User: The target is an archaeal Appr-1-p processing domain protein.

Target sequence: MVRIEEICKINYRGAVIKGVKGDITELDVEAIVNPANSFMLMGGGLAGVLKRKGGEIIENEAKKFAPVPVGKAVVTIAGVLKAKYIIHAPTMEKPAMRINPENAYKATFAALTKAFDLSLNRIAVPGMGTGVGGLSPSDAGKAMAKAIKEFLDIIPSGIKEILVVDLNPEIPRMVCKALQEMIREARNENQS

Starting minibinder: MTVPELAEEAKRLIRLLKGHLSDFVIDTVIEIIEKMAAMGEKGRTLPETTIANLERLVAKARQ

Backbone model:
């Protein structure tokens, strides 16, 4: 029983971006993005929940790729979660580091690129860097929106549906706000 | 345009966006385009509108 609330819906370059309040770990999507660390240690935050609910196999498989730098992503099975895959995209080079918005931007872009590489069309992305990493919803929202817009500008329809999903509704709200502003600003610059 | 020609033109266009897109984005996209080309028939192809969209971005960047 998944309780979700759609906060926003944006159509852009052949994709649908939805901001959603909900539990990302319960979603039946092709992939869930894990805001990982470079060592693929899934002890706390969303990573810990994914391991606890999905099984230790997720961490065991992810650790085979470690270290994974910020800006790269790897994929594993999702254990017993409803999702087909987990895309592990590090937001921090070491566990428990403070994160700047650049890390959230790189991690989000890497996750989208990995999903495209795997021909995945429906993925869910949480607040990137907002947990242990300490980014505000506003800072994460701007970084994630920039990554989403740049990805779709370069590879239109590369992913059909991107769900931005968090238990904190401010995160999907801030992503949608920032994305809509960036789209509007780009259109205004083209009209001269 | 063939798939290999599409990949080479896309890489050419994305490189022209240096200074307008981060080096990280440019390098990441080039890497995936090269992987797709190396996989041949097994690989995914770029969406058909990619070249036109990149051309639009390059034209805007030059204004």
């Amino acid at each position: 029983m998944v309780r979700i609330e759609e906060i926003c819906k944006i159509n852009y370059r052949g994709a649908v971006i939805k901001g959603v309040k909900g539990d990302i770990t319960e979603l039946d999507v092709e992939a869930i993005v894990n805001p990982a660390n470079s060592f693929m240690l899934m002890g706390g935050g969303l990573a810990g929940v994914l391991k606890r609910k999905g099984g230790e196999i997720i961490e065991n498989e992810a650790k085979k790729f470690a270290p994974v730098p910020v800006g790269k992503a790897v994929v594993t099975i999702a254990g017993v979660l409803k999702a087909k895959y987990i895309i592990h995209a590090p937001t921090m080079e070491k566990p428990a580091m403070r994160i700047n918005p650049e890390n959230a931007y790189k991690a989000t872009f890497a996750a989208l690129t990995k999903a495209f590489d795997l021909s995945l069309n429906r993925i869910a992305v949480p607040g990137m860097g907002t947990g242990v990493g300490g980014l505000s919803p506003s800072d994460a929202g701007k970084a994630m929106a920039k990554a989403i817009k740049e990805f779709l500008d370069i590879i239109p329809s590369g992913i059909k549906e991107i769900l931005v999903v968090d238990l904190n509704p401010e995160i999907p709200r801030m992503v949608c706000k920032a994305l809509q502003e960036m789209i509007r600003e780009a259109r205004n610059e083209n009209q001269s | 345009m063939t798939v290999p020609e599409l990949a080479e033109e896309a890489k050419r266009l994305i490189r022209l966006l240096k200074g307008h897109l981060s080096d990280f984005v440019i390098d990441t996209v080039i890497e995936i385009i090269e992987k797709m080309a190396a996989m041949g028939e097994k690989g995914r192809t770029l969406p058909e509108t990619t070249i036109a969209n990149l051309e639009r971005l390059v034209a805007k960047a030059r204004q």

Expert: All structures and binding effects here are model predictions, and experiments might show otherwise.

User: What do R44M and L57K, in the binder's helix 3, do?

Expert: The pair is predicted to bind more weakly than the start. R44 hydrogen-bonds to the backbone of target F116, whereas methionine only rests against F116 and D117. L57 lies against target D153, which lysine hardly reaches despite its opposite charge. Either loss could matter.

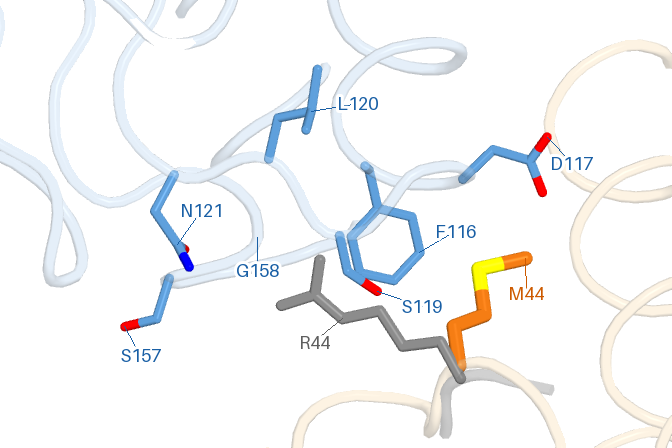
R44M near target F116, D117 and S119, with the old side chain gray, the new orange and target residues blue. Dashes in these pictures mark polar contacts in a single prediction; the text counts only contacts that most of the models share.

User: What about F24D in helix 2, with T50V in helix 3?

Expert: This step underperforms badly in silico. The F24 ring lies against target G71, K106 and F109, while aspartate keeps only K106, through a salt bridge. V50 gains contact with target P156, but that and the new charge pairing probably cannot replace the aromatic packing.

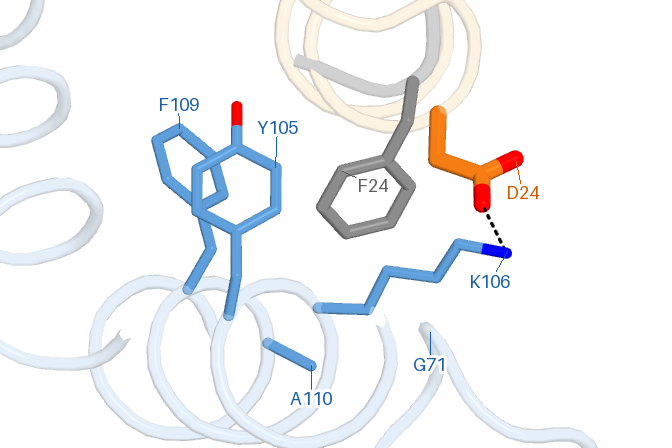
F24D beside target G71, K106 and F109.

User: And E34D in helix 2, with T50L?

Expert: This design is predicted to bind more tightly and becomes the current lead, carrying both mutations forward. Position 34 has no lasting target contact either way. T50 only grazes target I154 and P156, whereas the longer, nonpolar leucine packs against both, and binder N53 gains a hydrogen bond to the I154 backbone. Leucine is the likelier cause, though it is not tested alone.

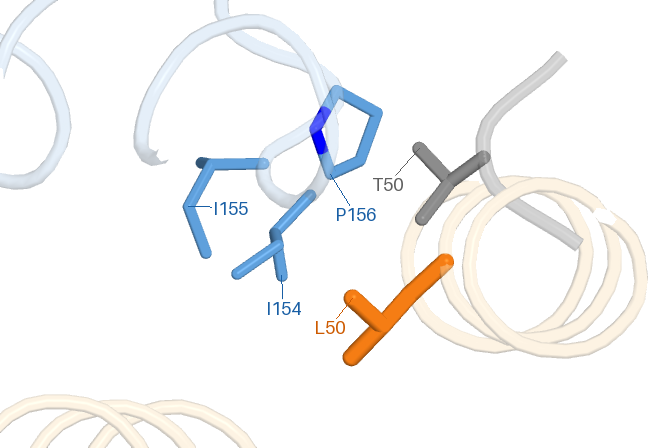
T50L beside target I154, I155 and P156.

User: How do V25L in helix 2 and R56D in helix 3 fare?

Expert: Predicted binding is about unchanged, so the current lead stays. L25 extends valine's contact with target F109 to E150 and I154. D56 removes a positive charge near target R13, but also gives up arginine's hydrogen bond to the target D153 backbone. Gains and losses may cancel.

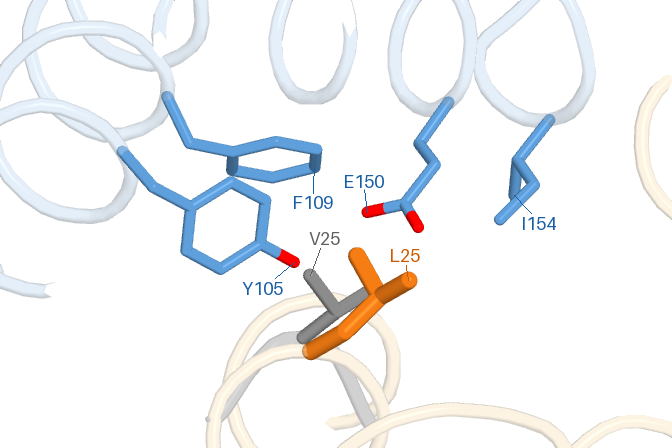
V25L among target F109, E150 and I154.

User: What happens with L50Y and K60I, both in helix 3?

Expert: The design underperforms the current lead in silico. Tyrosine keeps target I154 but trades P156 for I155, and binder T49 also loses P156, so the ring may fit poorly. Isoleucine cannot maintain K60's salt bridge to target E189, another plausible cost.

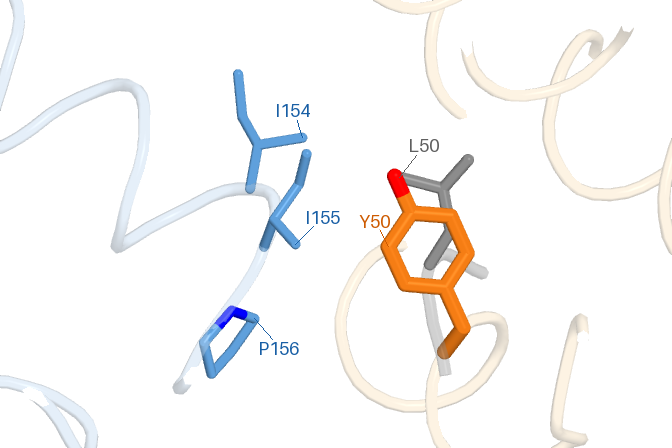
L50Y near target I154, I155 and P156.

User: And L21Q, in the loop before helix 2, with L50V?

Expert: Together they are predicted to bind more weakly. L21 rests on target E150 and I154, while polar glutamine merely brushes Y105 and E150. Valine, shorter than L50, loses target P156 and scarcely reaches I154. Both mutations thin the packing around I154, which may explain the drop.

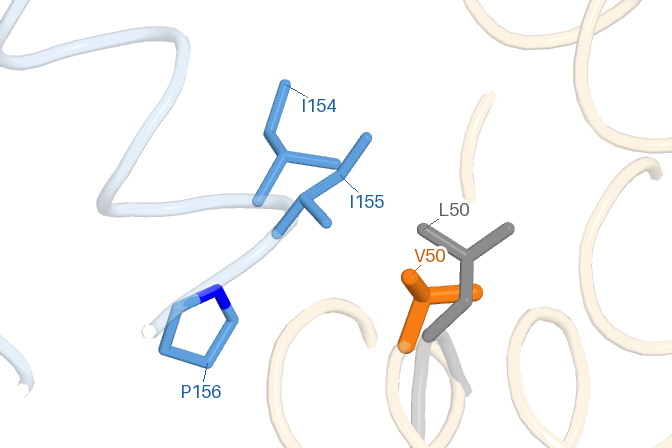
L50V next to target I154, I155 and P156.

User: What does T49M in helix 3 do alongside R56D?

Expert: The result is roughly level in silico, and neither is kept. Methionine touches target P156 just as threonine does. D56 again sheds both the like-charge pairing with target R13 and the hydrogen bond to D153, suggesting that arginine contributes little overall.

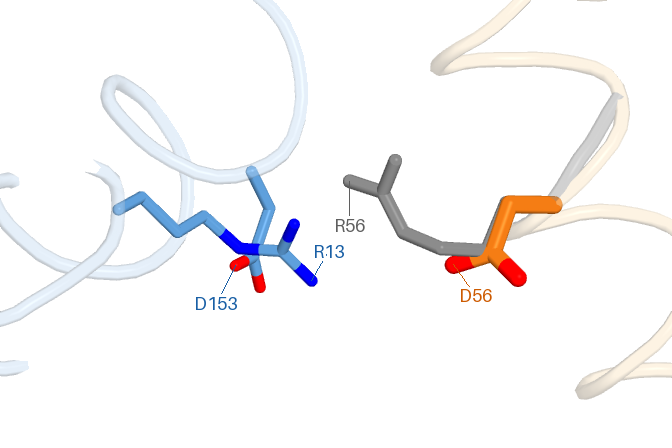
R56D near target R13 and D153.

User: How about L54R and L57H, in the same helix?

Expert: Predicted binding is much weaker. L54 only skims target I154, and arginine finds no stable partner. Histidine loses most of L57's contact with target D153. Binder L50 also comes away from I154 and P156, so these more polar residues may unsettle how helix 3 sits.

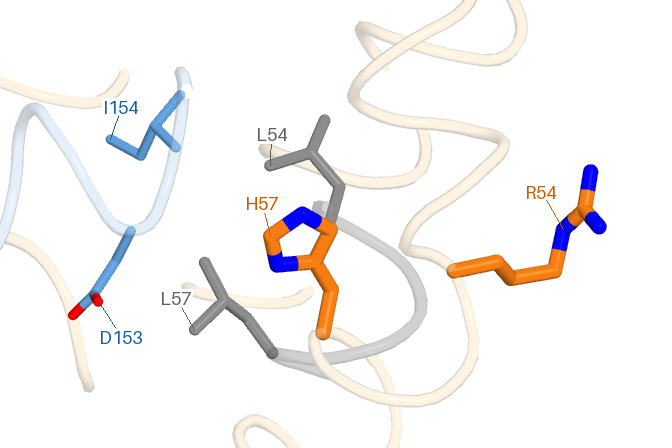
L54R and L57H near target D153 and I154.

User: What comes of F24L with R56S?

Expert: This variant underperforms in silico. Leucine retains F24's contacts with target G71 and K106 but misses F109, and S56 loses the hydrogen bond to target D153. Since replacing R56 appears tolerated in earlier steps, the missing ring is the stronger suspect.

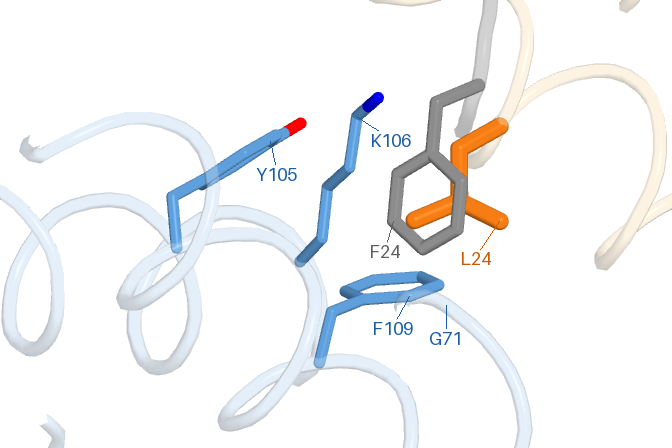
F24L beside target G71, K106 and F109.

User: And I32Y with K35N, both in helix 2?

Expert: The pair is predicted to bind far more weakly. I32 nestles against target T113 and I155, whereas bulky tyrosine meets F116 instead, and binder M36 loses its own F116 contact. Neutral asparagine forfeits K35's salt bridge to target D117. Shape and charge may both contribute.

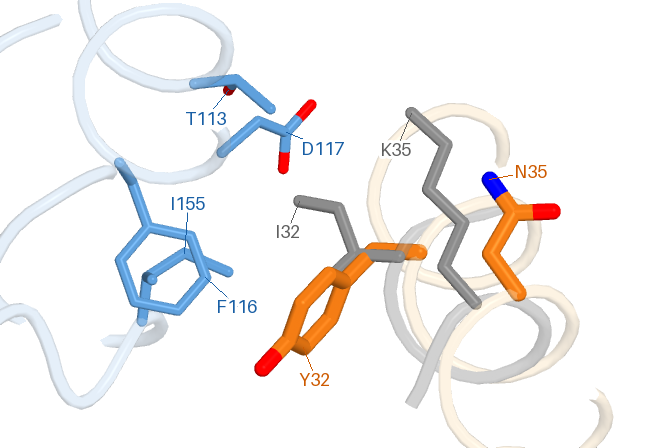
I32Y and K35N facing target T113, F116, D117 and I155.

User: What about I32M with L50T?

Expert: Weaker binding is predicted. Flexible methionine preserves I32's contacts with target T113 and I155 and adds F116. Returning to T50, however, loses target P156, most contact with I154, and binder N53's hydrogen bond to the I154 backbone. That points to position 50 as the likelier cause.

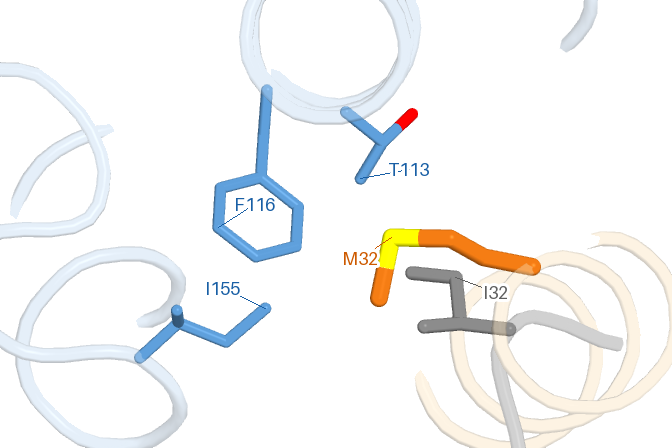
I32M among target T113, F116 and I155.

User: How does helix 3 take L57W and K60T?

Expert: The design underperforms in silico. Tryptophan adds target I154 to leucine's D153 contact, but threonine drops K60's salt bridge to target E189. Binder I32, M36 and T49 also lose contacts, so the larger ring may come at a cost elsewhere.

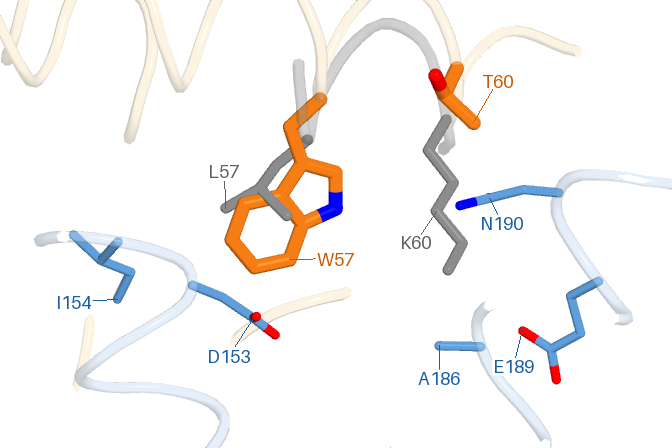
L57W and K60T near target D153, I154, E189 and N190.

User: What if F24D is paired with V25I?

Expert: It is predicted to bind much more weakly. I25 keeps target F109 and adds Y105, but D24 again abandons G71 and F109 for a salt bridge to K106. Binder S22 also loses its hydrogen bond to Y105. A slightly larger neighbor seems unable to stand in for the ring.

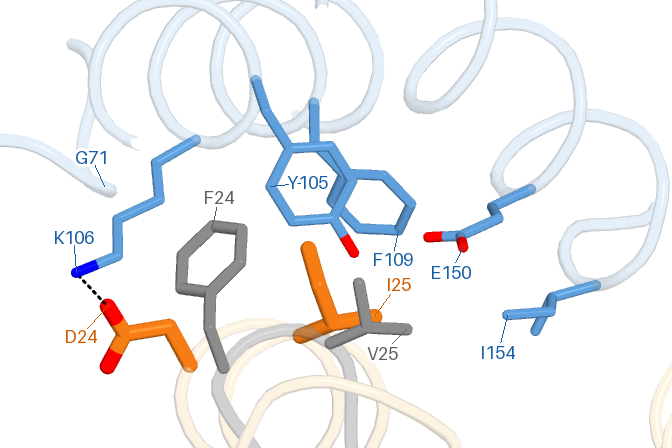
F24D and V25I facing target G71, Y105, K106 and F109.

User: And V29T in helix 2, with P47L in helix 3?

Expert: This step outperforms the current lead in silico and replaces it, with both mutations kept. V29 rests on target I154, which threonine only grazes, and neither residue at 47 holds a target contact. Binder L50 gains target I155, but the contacts do not really explain the improvement or show which mutation is responsible.

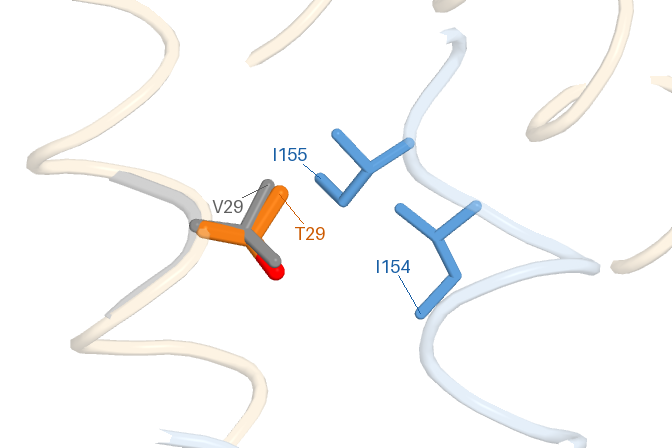
V29T near target I154 and I155.

User: What does F24D do with V25M on this design?

Expert: The combination underperforms by a wide margin in silico. Methionine reaches beyond target F109 to E150 and I154. Aspartate pairs with target K106 but loses the ring's packing and sits near negatively charged E102, while binder S22 lets go of Y105. These losses probably outweigh methionine's reach.

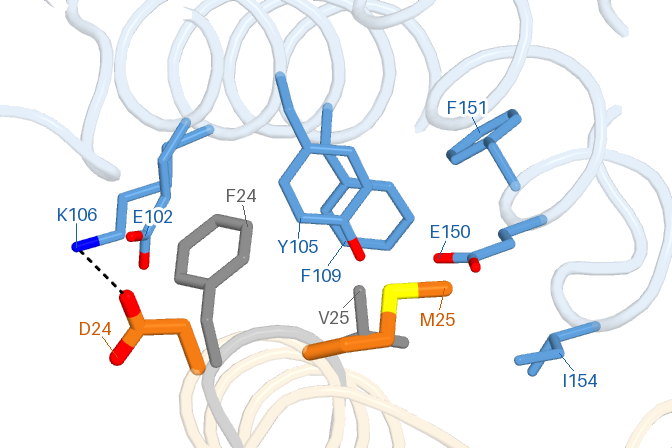
F24D and V25M among target E102, K106, F109, E150 and I154.

User: How about L46E and K60Y in helix 3?

Expert: Predicted binding stays about the same, and the current lead stands. Position 46 switches from target P156 to F116. K60 now rests on target A186, whereas tyrosine hydrogen-bonds to E189 and lies against it and N190. That may offset binder L50's lost contacts with I154 and I155.

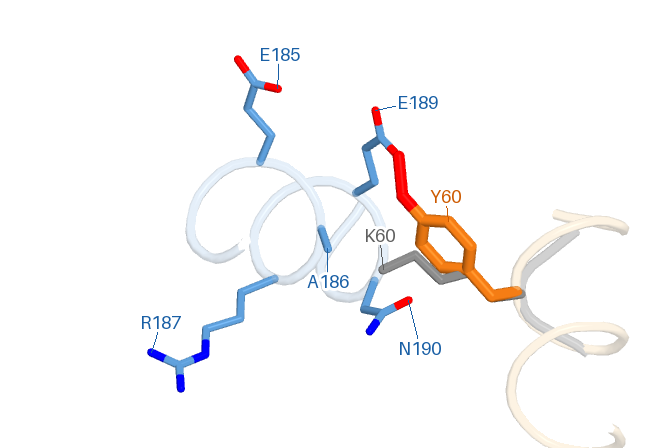
K60Y beside target A186, E189 and N190.

User: And S22V, in the loop, with F24D?

Expert: These are predicted to bind more weakly. Valine still touches target Y105 but lacks serine's hydrogen-bonding hydroxyl. D24 once more holds only target K106, giving up G71 and F109. Four different partner mutations now fail to rescue F24D, which suggests the ring matters.

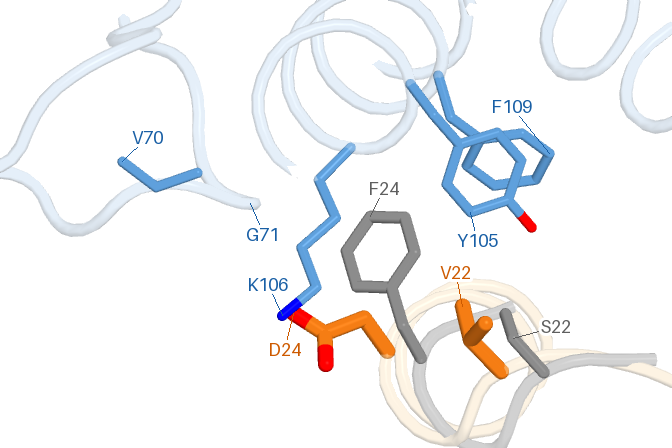
S22V and F24D near target G71, Y105, K106 and F109.

User: What do I32N and K60A do?

Expert: Far weaker binding is predicted. In the current lead, I32 contacts target T113, F116 and I155. Asparagine keeps F116 and hydrogen-bonds to D117 but loses the other two, and alanine gives up K60's contact with target A186. A polar side chain probably suits the largely nonpolar patch around position 32 poorly, though K60A may share the blame.

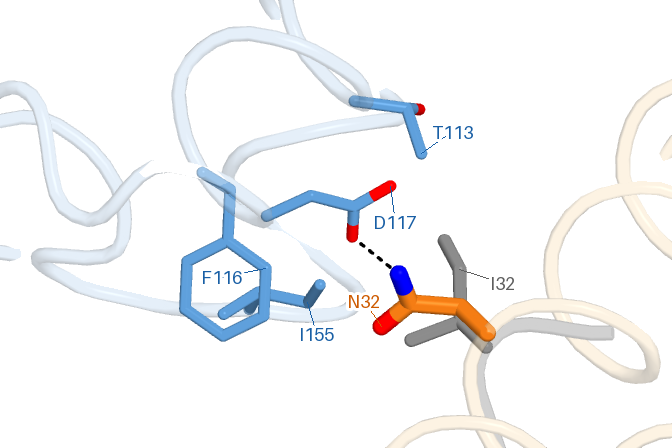
I32N among target T113, F116, D117 and I155.

User: Which design is best overall, and what does this target want?

Expert: The best carries V29T, E34D, P47L and T50L, and is predicted to bind far more tightly than the start.

Final sequence: MTVPELAEEAKRLIRLLKGHLSDFVIDTTIEIIDKMAAMGEKGRTLLETLIANLERLVAKARQ

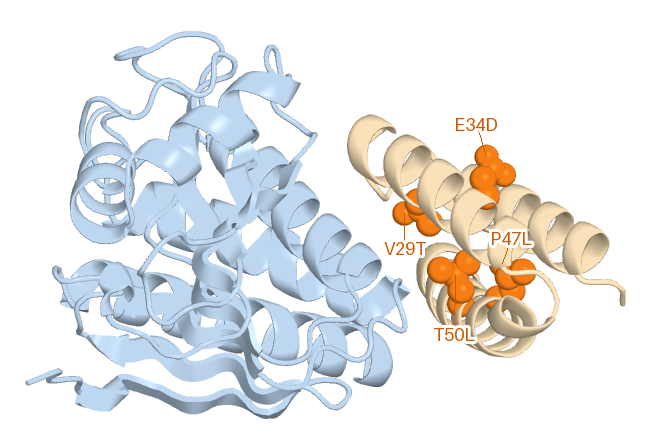
The final complex, with the target pale blue, the binder pale orange and side chains that differ from the start as orange spheres.

Because the mutations come in pairs, individual roles remain inferences. The predictions favor an aromatic ring at binder position 24, against target G71, K106 and F109. They also favor medium-sized nonpolar residues around the target's I154, I155 and P156: leucine at 21, 50 and 57, and isoleucine at 32, which also reaches T113 and F116.

The favored design supports this packing with hydrogen bonds from binder S22 to target Y105 and binder N53 to the target I154 backbone, and with salt bridges from binder E31 and K35 to target K72 and D117, respectively. Binder positions 25, 49 and 56 look more tolerant, and 60 seems to suit lysine or tyrosine.

The predictions argue against aspartate or leucine at 24, tyrosine or asparagine at 32, smaller residues or tyrosine at 50, and more polar replacements for the leucines at 54 and 57. Above all, they disfavor trading nonpolar packing for a single salt bridge or hydrogen bond.